The target is a fluoroacetyl-CoA-specific thioesterase-like domain-containing protein from Bacillota.

Target sequence: MNMMNKYVDLEKVVEESGLASTMKSGSLAVLATPQLAAWMEETACACIGQANDLTVEPEEQEAMTSVGTKLNLDHLKASPLGATIKVRATLTKVDGRKMEFWCEAWQGNDLIGQASHTRVMVDAAKFVNKTYGFKQ

Starting minibinder sequence: MSELERMREELRGLGKAYARDPKKALRAIARIAFEDEELPSEMRSILMLFIIAARYGREEGIRYMDEMYEELSRRLAEEAAQ

Backbone model:
């Protein structure tokens, strides 16, 4: 089966809301690991086409969404407030509803993080209803 | 008809539907990919990748569908040679 090695890059700026001291994931005013994780998930979603997909109706777009199930992140280098971070997610494998990604984050030429990430394609309404215990 | 041949024939039909009416076909393909409990895992993977490809544009969706049809045809030819 042919794999589509599509990738997306997003540029992010380290803002005060994403510092470890602000997010309570540490005491230092540097990019928080959970903020980097969130950016990697966002970039993987963009790679699937969940955000800003103008080729399908909003109802169809919401019906075809994904949920993250695993993220193994190595946060390799600290980044200061105001730094610009390029985050890349590459779709490396599809197996049924399961999507595998390789994620990278760069500050200039410095690799500051990398991750393997798994998402599962789900029906949005069905998934949310099941989570809240509603009949579908 | 073998499972592989059945998959190729279904893909041909979905590809024609997509060329005729992309939005309607995508909706139907998504329902198949998510809701058909008996769908072979490989076919589900093909349809999920197609949905992703189609979000990058109609031509990308058509190109992906053509590639997968060719791949299935190649595998059928290999089976016939065994």
């Amino acid at each position: 089966m042919n794999m589509m090695n599509k990738y997306v890059d997003l540029e992010k700026v380290v803002e005060e809301s994403g510092l470890a001291s602000t997010m309570k994931s540490g005491s230092l005013a540097v990019l928080a690991t959970p903020q980097l994780a969130a950016w990697m998930e966002e970039t993987a979603c963009a790679c699937i086409g969940q955000a800003n997909d103008l080729t399908v109706e909003p109802e169809e777009q919401e019906a075809m969404t994904s949920v993250g199930t695993k993220l193994n992140l190595d946060h390799l280098k600290a980044s200061p407030l105001g730094a610009t971070i390029k985050v890349r997610a590459t779709l490396t494998k599809v197996d049924g509803r399961k999507m595998e990604f390789w994620c990278e984050a760069w500050q200039g030429n410095d690799l500051i993080g990398q991750a393997s990430h798994t998402r599962v394609m789900v029906d949005a309404a069905k998934f949310v209803n099941k989570t809240y215990g509603f009949k579908q | 008809m073998s499972e592989l041949e059945r998959m190729r024939e279904e893909l041909r039909g979905l590809g024609k539907a997509y060329a005729r009416d992309p939005k309607k076909a995508l909706r139907a393909i998504a329902r198949i990919a998510f809701e058909d409990e008996e769908l072979p895992s490989e076919m589900r993977s093909i349809l999920m990748l197609f949905i992703i490809a189609a979000r990058y544009g109609r031509e990308e969706g058509i190109r992906y569908m053509d590639e997968m049809y060719e791949e299935l045809s190649r595998r059928l030819a290999e089976e016939a040679a065994q």

Every structure and binding outcome below is a computational prediction, not an experimental measurement.

Does changing the binder's Ser41 to Asn make predicted binding better or worse? This helix 3 serine hydrogen-bonds to target Asp95.

Result: Better, and the mutant becomes the parent sequence for what follows. Asn41 keeps the hydrogen bond. Its longer side chain may reach the aspartate more comfortably, though the contacts alone don't explain the gain.

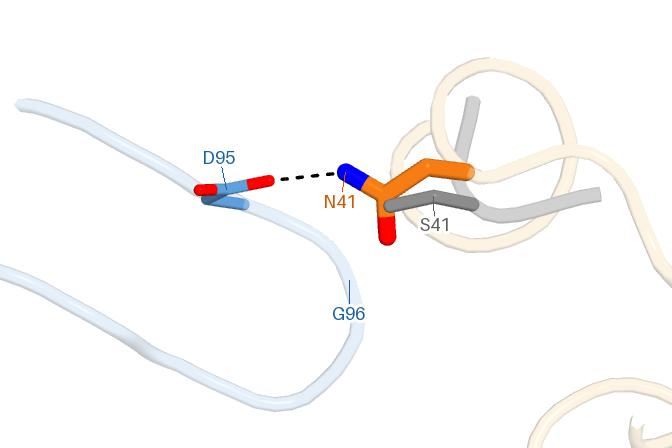
Ser41 to Asn beside target Asp95 and Gly96, with the old side chain gray, the new one orange and target residues blue. In every panel, a dashed line is a polar contact in that particular model; the text follows the consensus of the predictions, so the two can differ.

If we change Lys23 to Tyr and Arg55 to Val, does binding suffer? Lys23, in helix 2, forms a salt bridge with target Glu57. Arg55, in helix 3, rests against target Gly49 and Met64 and hydrogen-bonds to the latter's backbone.

Result: Yes, predicted binding suffers badly. Both new residues meet target Leu54, the tyrosine only faintly, and binder Ile51 leaves target Met64. Binder Arg27 takes over the salt bridge, so the greater cost may be the lost reach and hydrogen bonding of Arg55.

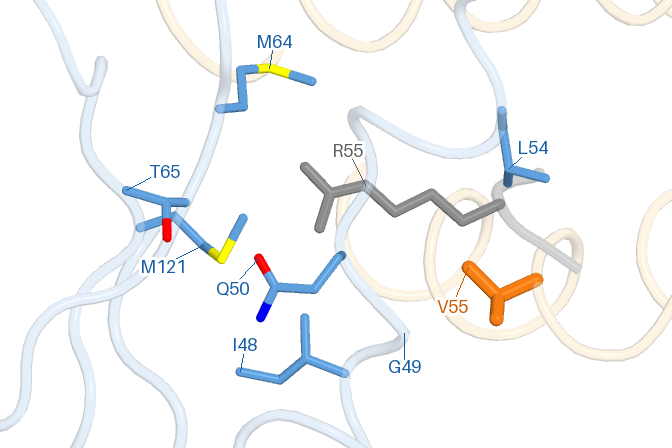
Arg55 to Val near target Gly49, Leu54 and Met64.

Is the binder weaker with Arg27 to Leu, Phe34 to Ile and Leu49 to Pro? In helix 2, Arg27 pairs with target Glu60, while Phe34 covers target Met64, Met121 and Val122. Leu49, in helix 3, touches target Val94.

Result: Yes, it is predicted to be far weaker, and cannot be placed reliably on the target. Removing a charge, shrinking an aromatic and putting proline inside a helix could each contribute.

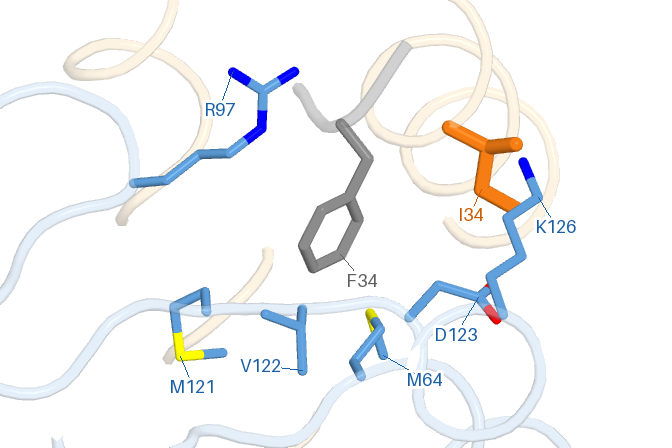
Phe34 to Ile, overlaid on the parent's pose, near target Met64, Met121 and Val122.

How does Met48 to Phe compare with the parent sequence? This helix 3 methionine lies against target Arg97, Met99 and Met121.

Result: It probably matches the parent, which stays. The ring keeps those neighbors and adds target Met64 and Gly96, while binder Lys23 loses its salt bridge. This largely hydrophobic patch seems to accept either side chain.

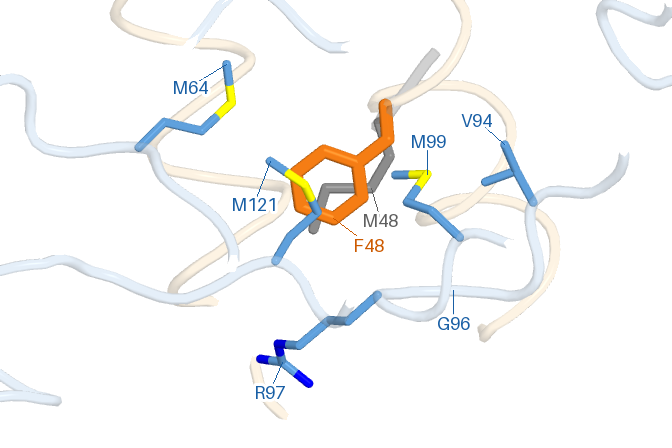
Met48 to Phe among target Met64, Arg97, Met99 and Met121.

Do Glu35 to Asp, Ala53 to Ile and Arg63 to Asp disrupt association? Glu35, in helix 2, forms a salt bridge with target Lys126. Ala53, in helix 3, grazes target Met3, and Arg63, in helix 4, has no lasting partner.

Result: Yes, modelled association weakens. Asp35 only brushes target Lys126, Ile53 meets target Met4, and Asp63 stays clear. The binder settles differently, perhaps nudged by the bulkier isoleucine, and its Lys23 salt bridge breaks.

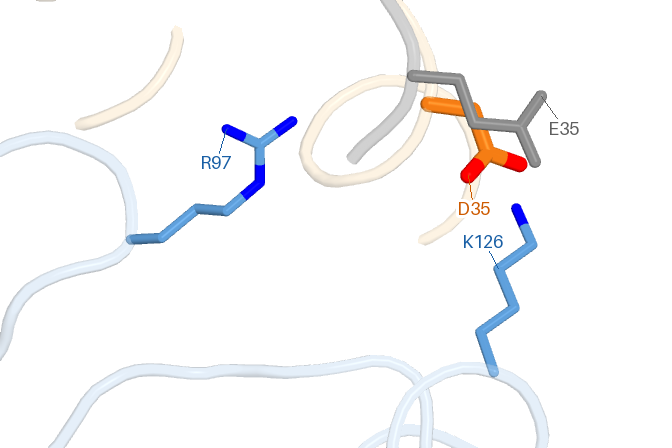
Glu35 to Asp near target Arg97 and Lys126.

Does Ile51 to Leu leave binding better or worse? This helix 3 isoleucine leans on target Met64.

Result: Better, by prediction, and Leu51 is kept. It touches the same methionine, so the contacts offer no explanation. Leucine suits helices better than isoleucine does, and its shape may fit more snugly.

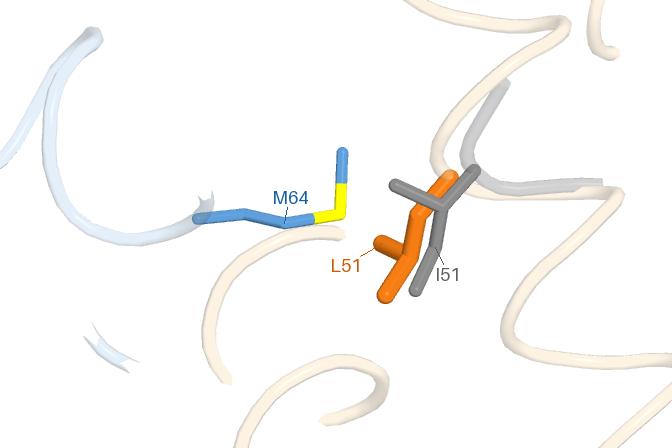
Ile51 to Leu against target Met64.

Would binding suffer with Arg55 to Gln and Glu67 to Asp? Arg55 still engages target Gly49 and Met64, while Glu67, in helix 4, skims target Asn2.

Result: Yes, it is expected to suffer. Asp67 gains a hydrogen bond to the backbone of target Met1, but Gln55 has only glancing contacts. Glutamine, though polar, may be too short to stand in for arginine.

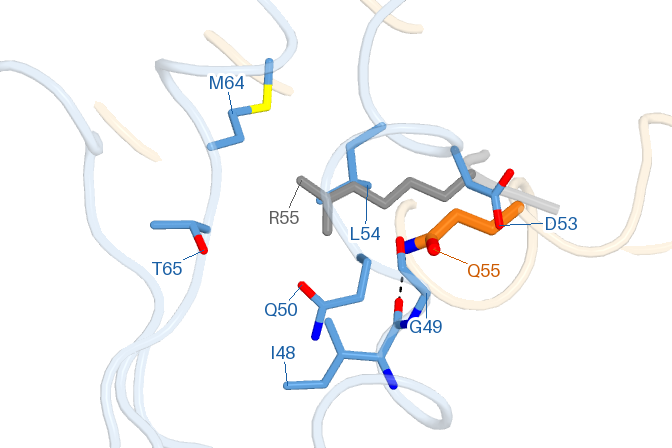
Arg55 to Gln near target Ile48, Gly49, Gln50 and Leu54.

Does Ser45 to Arg make this a worse binder? The small helix 3 serine hydrogen-bonds to the backbone of target Gly96.

Result: Yes, far worse in the prediction, with no dependable binding arrangement. A serine that reaches the target's backbone sits very close to it, probably leaving no room for arginine.

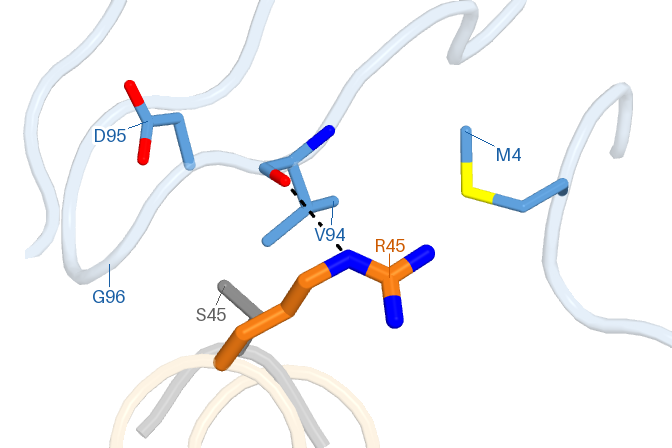
Ser45 to Arg beside target Val94, Asp95 and Gly96.

How do Lys23 to Arg and Ala33 to Gly affect the binder? In the current parent, these helix 2 residues lightly touch target Glu60 and Arg97, respectively.

Result: The mutant probably outperforms the parent, and both substitutions carry forward. Arg23 lies against target Val56, while Gly33 remains marginal. Binder Phe34 trades its backbone hydrogen bond to target Arg97 for packing, binder Ile52 gains target Met121, and binder Arg44 eases away from the like charge of target Arg97. Either substitution could lie behind this resettling.

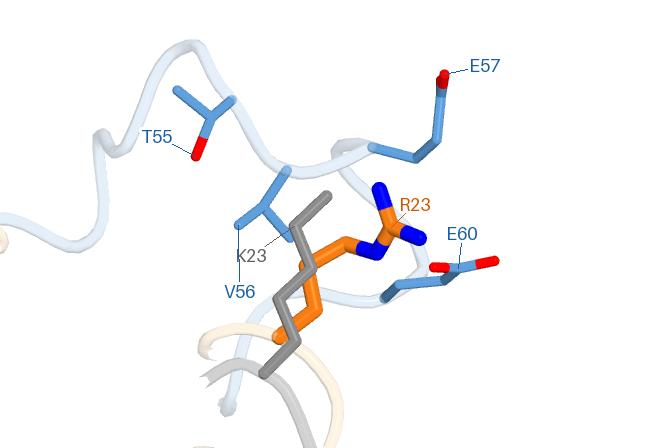
Lys23 to Arg near target Val56, Glu57 and Glu60.

Do Arg44 to His, Ser45 to Leu and Ile52 to Ser disrupt association? All sit in helix 3. Arg44 lies along target Gly96 and Arg97, Ser45 bonds to target Gly96, and Ile52 nestles among target Met3, Ile48, Met99 and Met121.

Result: Yes, predicted association is severely disrupted, and no convincing complex emerges. Leucine may crowd position 45, as arginine seemed to, while Ser52 would leave a hydrophobic patch poorly covered.

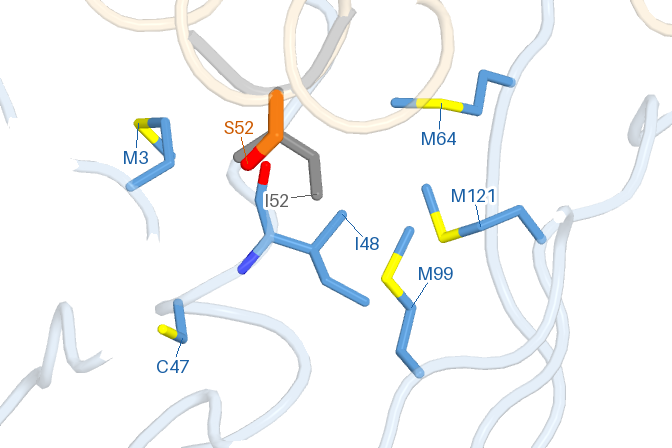
Ile52 to Ser, overlaid on the parent's pose, among target Met3, Ile48, Met99 and Met121.

Is binding better or worse with Glu35 to Asp, Met48 to Phe and Tyr56 to His? Glu35 pairs with target Lys126, and Met48 occupies the methionine-rich patch. Tyr56, in helix 3, touches target Lys6 and hydrogen-bonds to the backbone of target Ala46 and Cys47.

Result: Better, as modelled, and all three are kept. Asp35 holds the salt bridge this time, Phe48 adds target Met64, and His56 retains target Lys6 and Cys47. Binder Phe34 regains its backbone hydrogen bond and reaches target Asp123. Since Phe48 was neutral earlier and Asp35 appeared in a weaker mutant, the gain may come from His56 or from the combination.

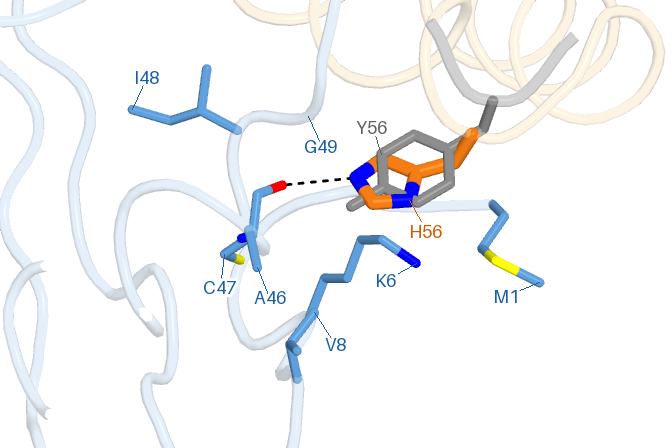
Tyr56 to His near target Lys6, Ala46 and Cys47.

If Ala54 changes to Ser, does binding suffer? This helix 3 alanine just grazes target Asn52.

Result: No, predicted binding holds steady, and the parent stays. Ser54 makes a hydrogen bond to target Asn52 through the backbone, but such a peripheral bond may merely replace one to water.

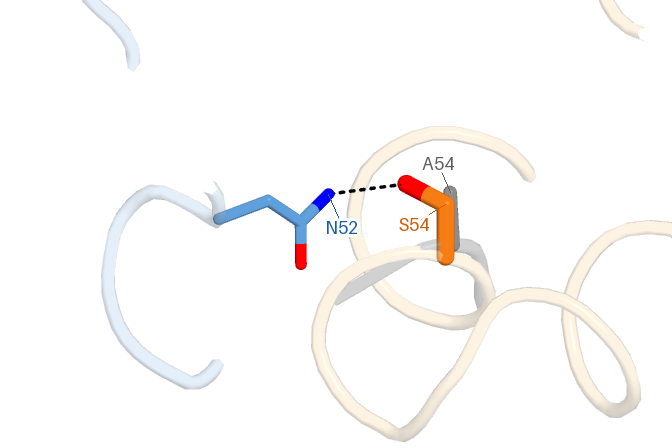
Ala54 to Ser beside target Asn52.

Is the binder weaker with Arg55 to Asn? Arg55 now stretches along target Gly49, Gln50, Ala51 and Met64, hydrogen-bonding to the backbone and forming a salt bridge with target Glu62.

Result: Yes, it is predicted to be weaker. Asn55 bonds to the backbone of target Ile48 and Gly49 but loses target Glu62 and Met64. This lone substitution suggests that arginine's length and charge offer more than local hydrogen bonds can.

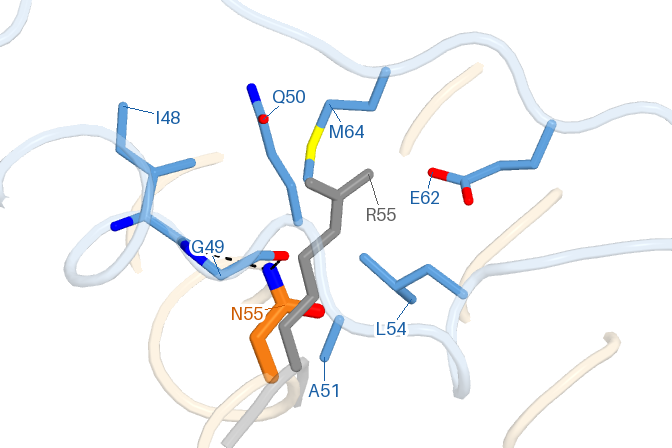
Arg55 to Asn near target Ile48, Gly49, Glu62 and Met64.

How does Arg44 to Trp measure up? Arg44 lies against target Gly96 and Arg97, again close to the latter's positive charge.

Result: It probably underperforms the parent by a wide margin. Trp44 touches the same residues without the repulsion, but binder Phe34 and Arg55 lose their hydrogen bonds to target Arg97 and Met64, respectively. The rigid ring may disturb the fit well beyond its own site.

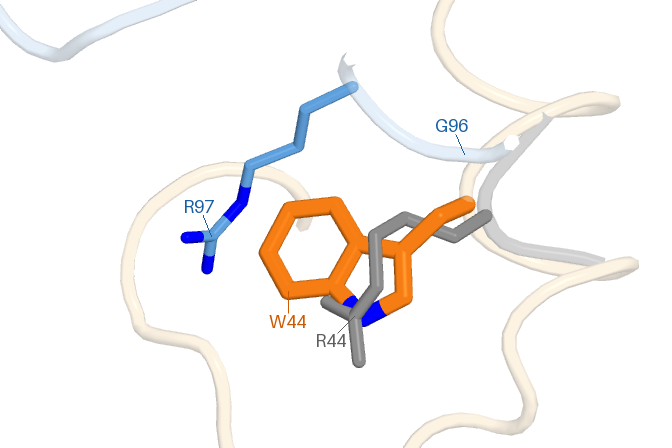
Arg44 to Trp against target Gly96 and Arg97.

Do Phe48 to Met, Ala54 to Thr and Arg63 to Ser disrupt association? Phe48 spans target Met64, Arg97, Met99 and Met121, Ala54 skims target Asn52, and Arg63 has no regular partner.

Result: Yes, computed association weakens. Met48 lets go of target Met64, and binder Phe34 loses its backbone hydrogen bond and target Asp123. Positions 54 and 63 gain nothing. The ring may matter more in this parent than before, though the other substitutions could share responsibility.

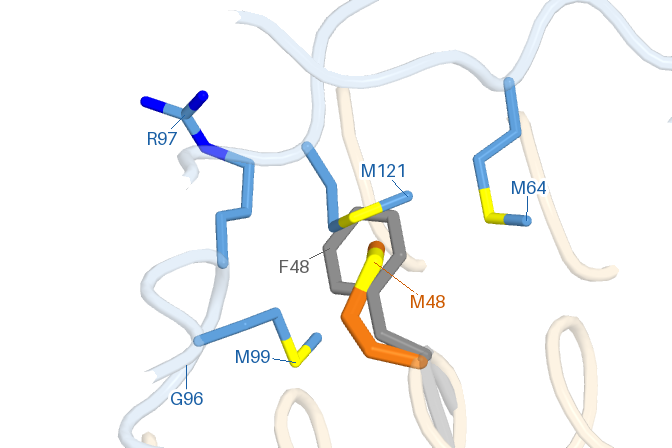
Phe48 to Met among target Met64, Arg97, Met99 and Met121.

Do Arg31 to Asn, Phe34 to Asn and Ala54 to Leu help or hurt? Arg31, in helix 2, stays off the target, and Ala54 is marginal. Phe34 covers target Met64, Met121, Val122 and Asp123.

Result: They hurt predicted binding greatly. Asn34 keeps target Met64 and hydrogen-bonds to target Arg97 but gives up the rest, while Asn31 and Leu54 find no lasting partners. Losing the broad aromatic surface is the likeliest cause.

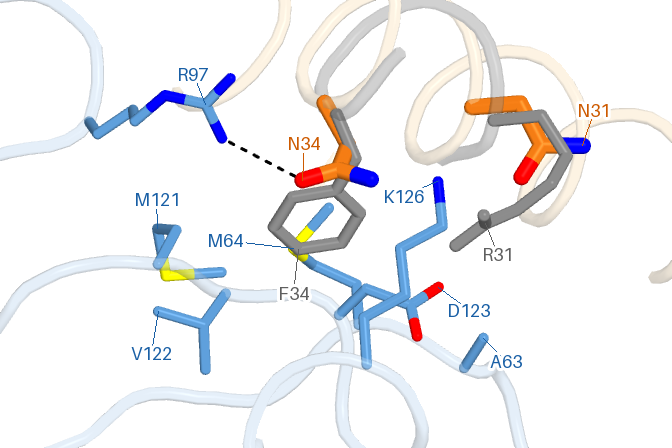
Phe34 to Asn and Arg31 to Asn near target Met64, Arg97, Met121 and Val122.

Would binding suffer with Asn41 to Thr, Ile52 to Trp and Arg55 to Pro? Asn41 bonds to target Asp95, Ile52 touches target Ile48 and Met99, and Arg55 links target Gly49, Glu62 and Met64.

Result: Yes, heavily, according to the prediction. Thr41 loses the hydrogen bond, Pro55 only brushes target Ala51, and Trp52 reaches target Met64 and Met121. The binder moves, and its Phe48 and Leu51 both leave target Met64. Tryptophan may displace them, and proline may distort the helix.

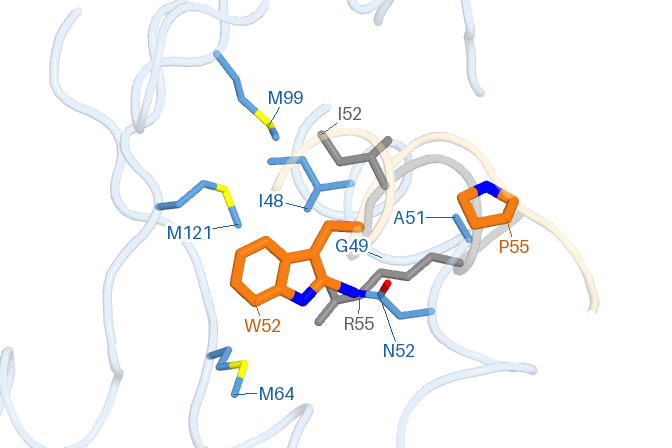
Ile52 to Trp and Arg55 to Pro near target Ile48, Ala51, Met64 and Met121.

Is the binder worse with Leu26 to Phe, Asp35 to His and Arg55 to Thr? Leu26, in helix 2, touches target Glu62, the salt-bridge partner of binder Arg55. Asp35 pairs with target Lys126.

Result: Yes, it is expected to bind worse. The binder repositions, with Phe26 on target Glu60 and Met64, His35 bonding to target Asp123, and Thr55 to the backbone of target Ile48. These and other new contacts apparently cannot repay the lost salt bridges and the retreat of binder Phe48 from target Met64.

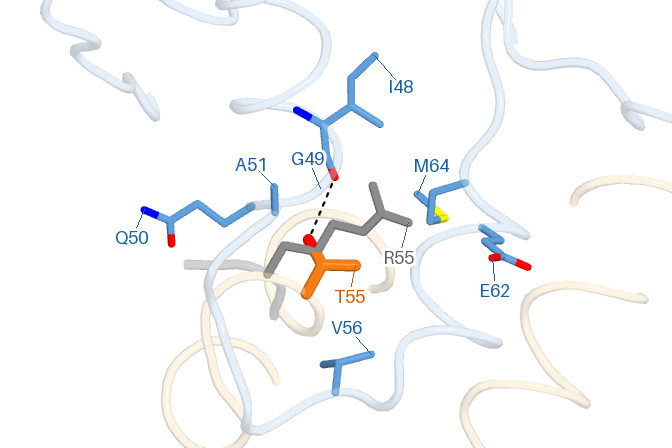
Arg55 to Thr near target Ile48, Gly49, Glu62 and Met64.

How does Arg63 to Glu compare with the parent sequence? This helix 4 arginine has no persistent contact with the target.

Result: It probably matches the parent, which stays. Glu63 also keeps clear, which likely explains why reversing the charge matters so little.

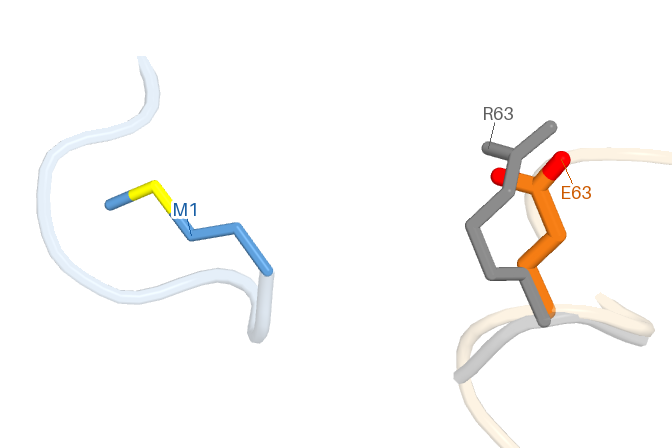
Arg63 to Glu, shown with target Met1.

The best design overall carries Lys23 to Arg, Ala33 to Gly, Glu35 to Asp, Ser41 to Asn, Met48 to Phe, Ile51 to Leu and Tyr56 to His. It is predicted to bind far better than the starting design, with a confidently modelled interface.

Final sequence: MSELERMREELRGLGKAYARDPRKALRAIARIGFDDEELPNEMRSILFLFLIAARHGREEGIRYMDEMYEELSRRLAEEAAQ

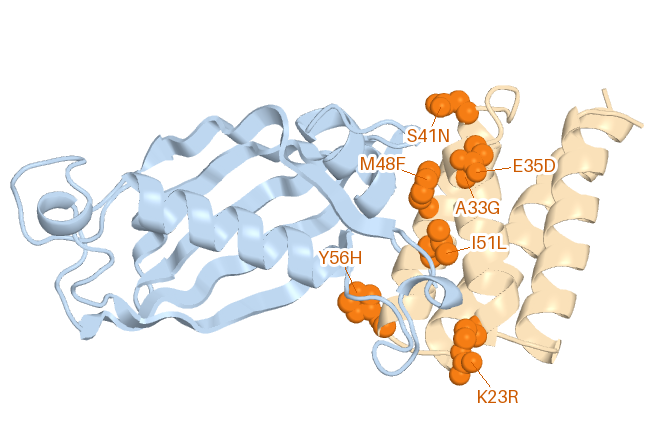
The whole final complex, with the target pale blue, the binder pale orange and the side chains that differ from the start as orange spheres.

The predictions favor hydrophobic coverage of target Met64, Met99 and Met121, supplied by binder Phe34, Phe48, Leu51 and Ile52, with Leu49 on target Val94. Around this core, they favor Asn41 facing target Asp95, a small Ser45 against target Gly96, and a long, positive Arg55 reaching target Glu62 and the nearby backbone. On less isolated evidence, they also favor basic residues at binder positions 23 and 27 for the acidic target loop, an acid at 35 for target Lys126, and histidine at 56 beside target Cys47.

Binder position 54 tolerates serine and position 63 a charge reversal, without predicted gain. The changes to avoid are bulk at 45, tryptophan at 44 and shorter side chains at 55. Judging from combined mutants, the predictions also disfavor small polar residues at 34 or 52, tryptophan at 52 and proline within helix 3.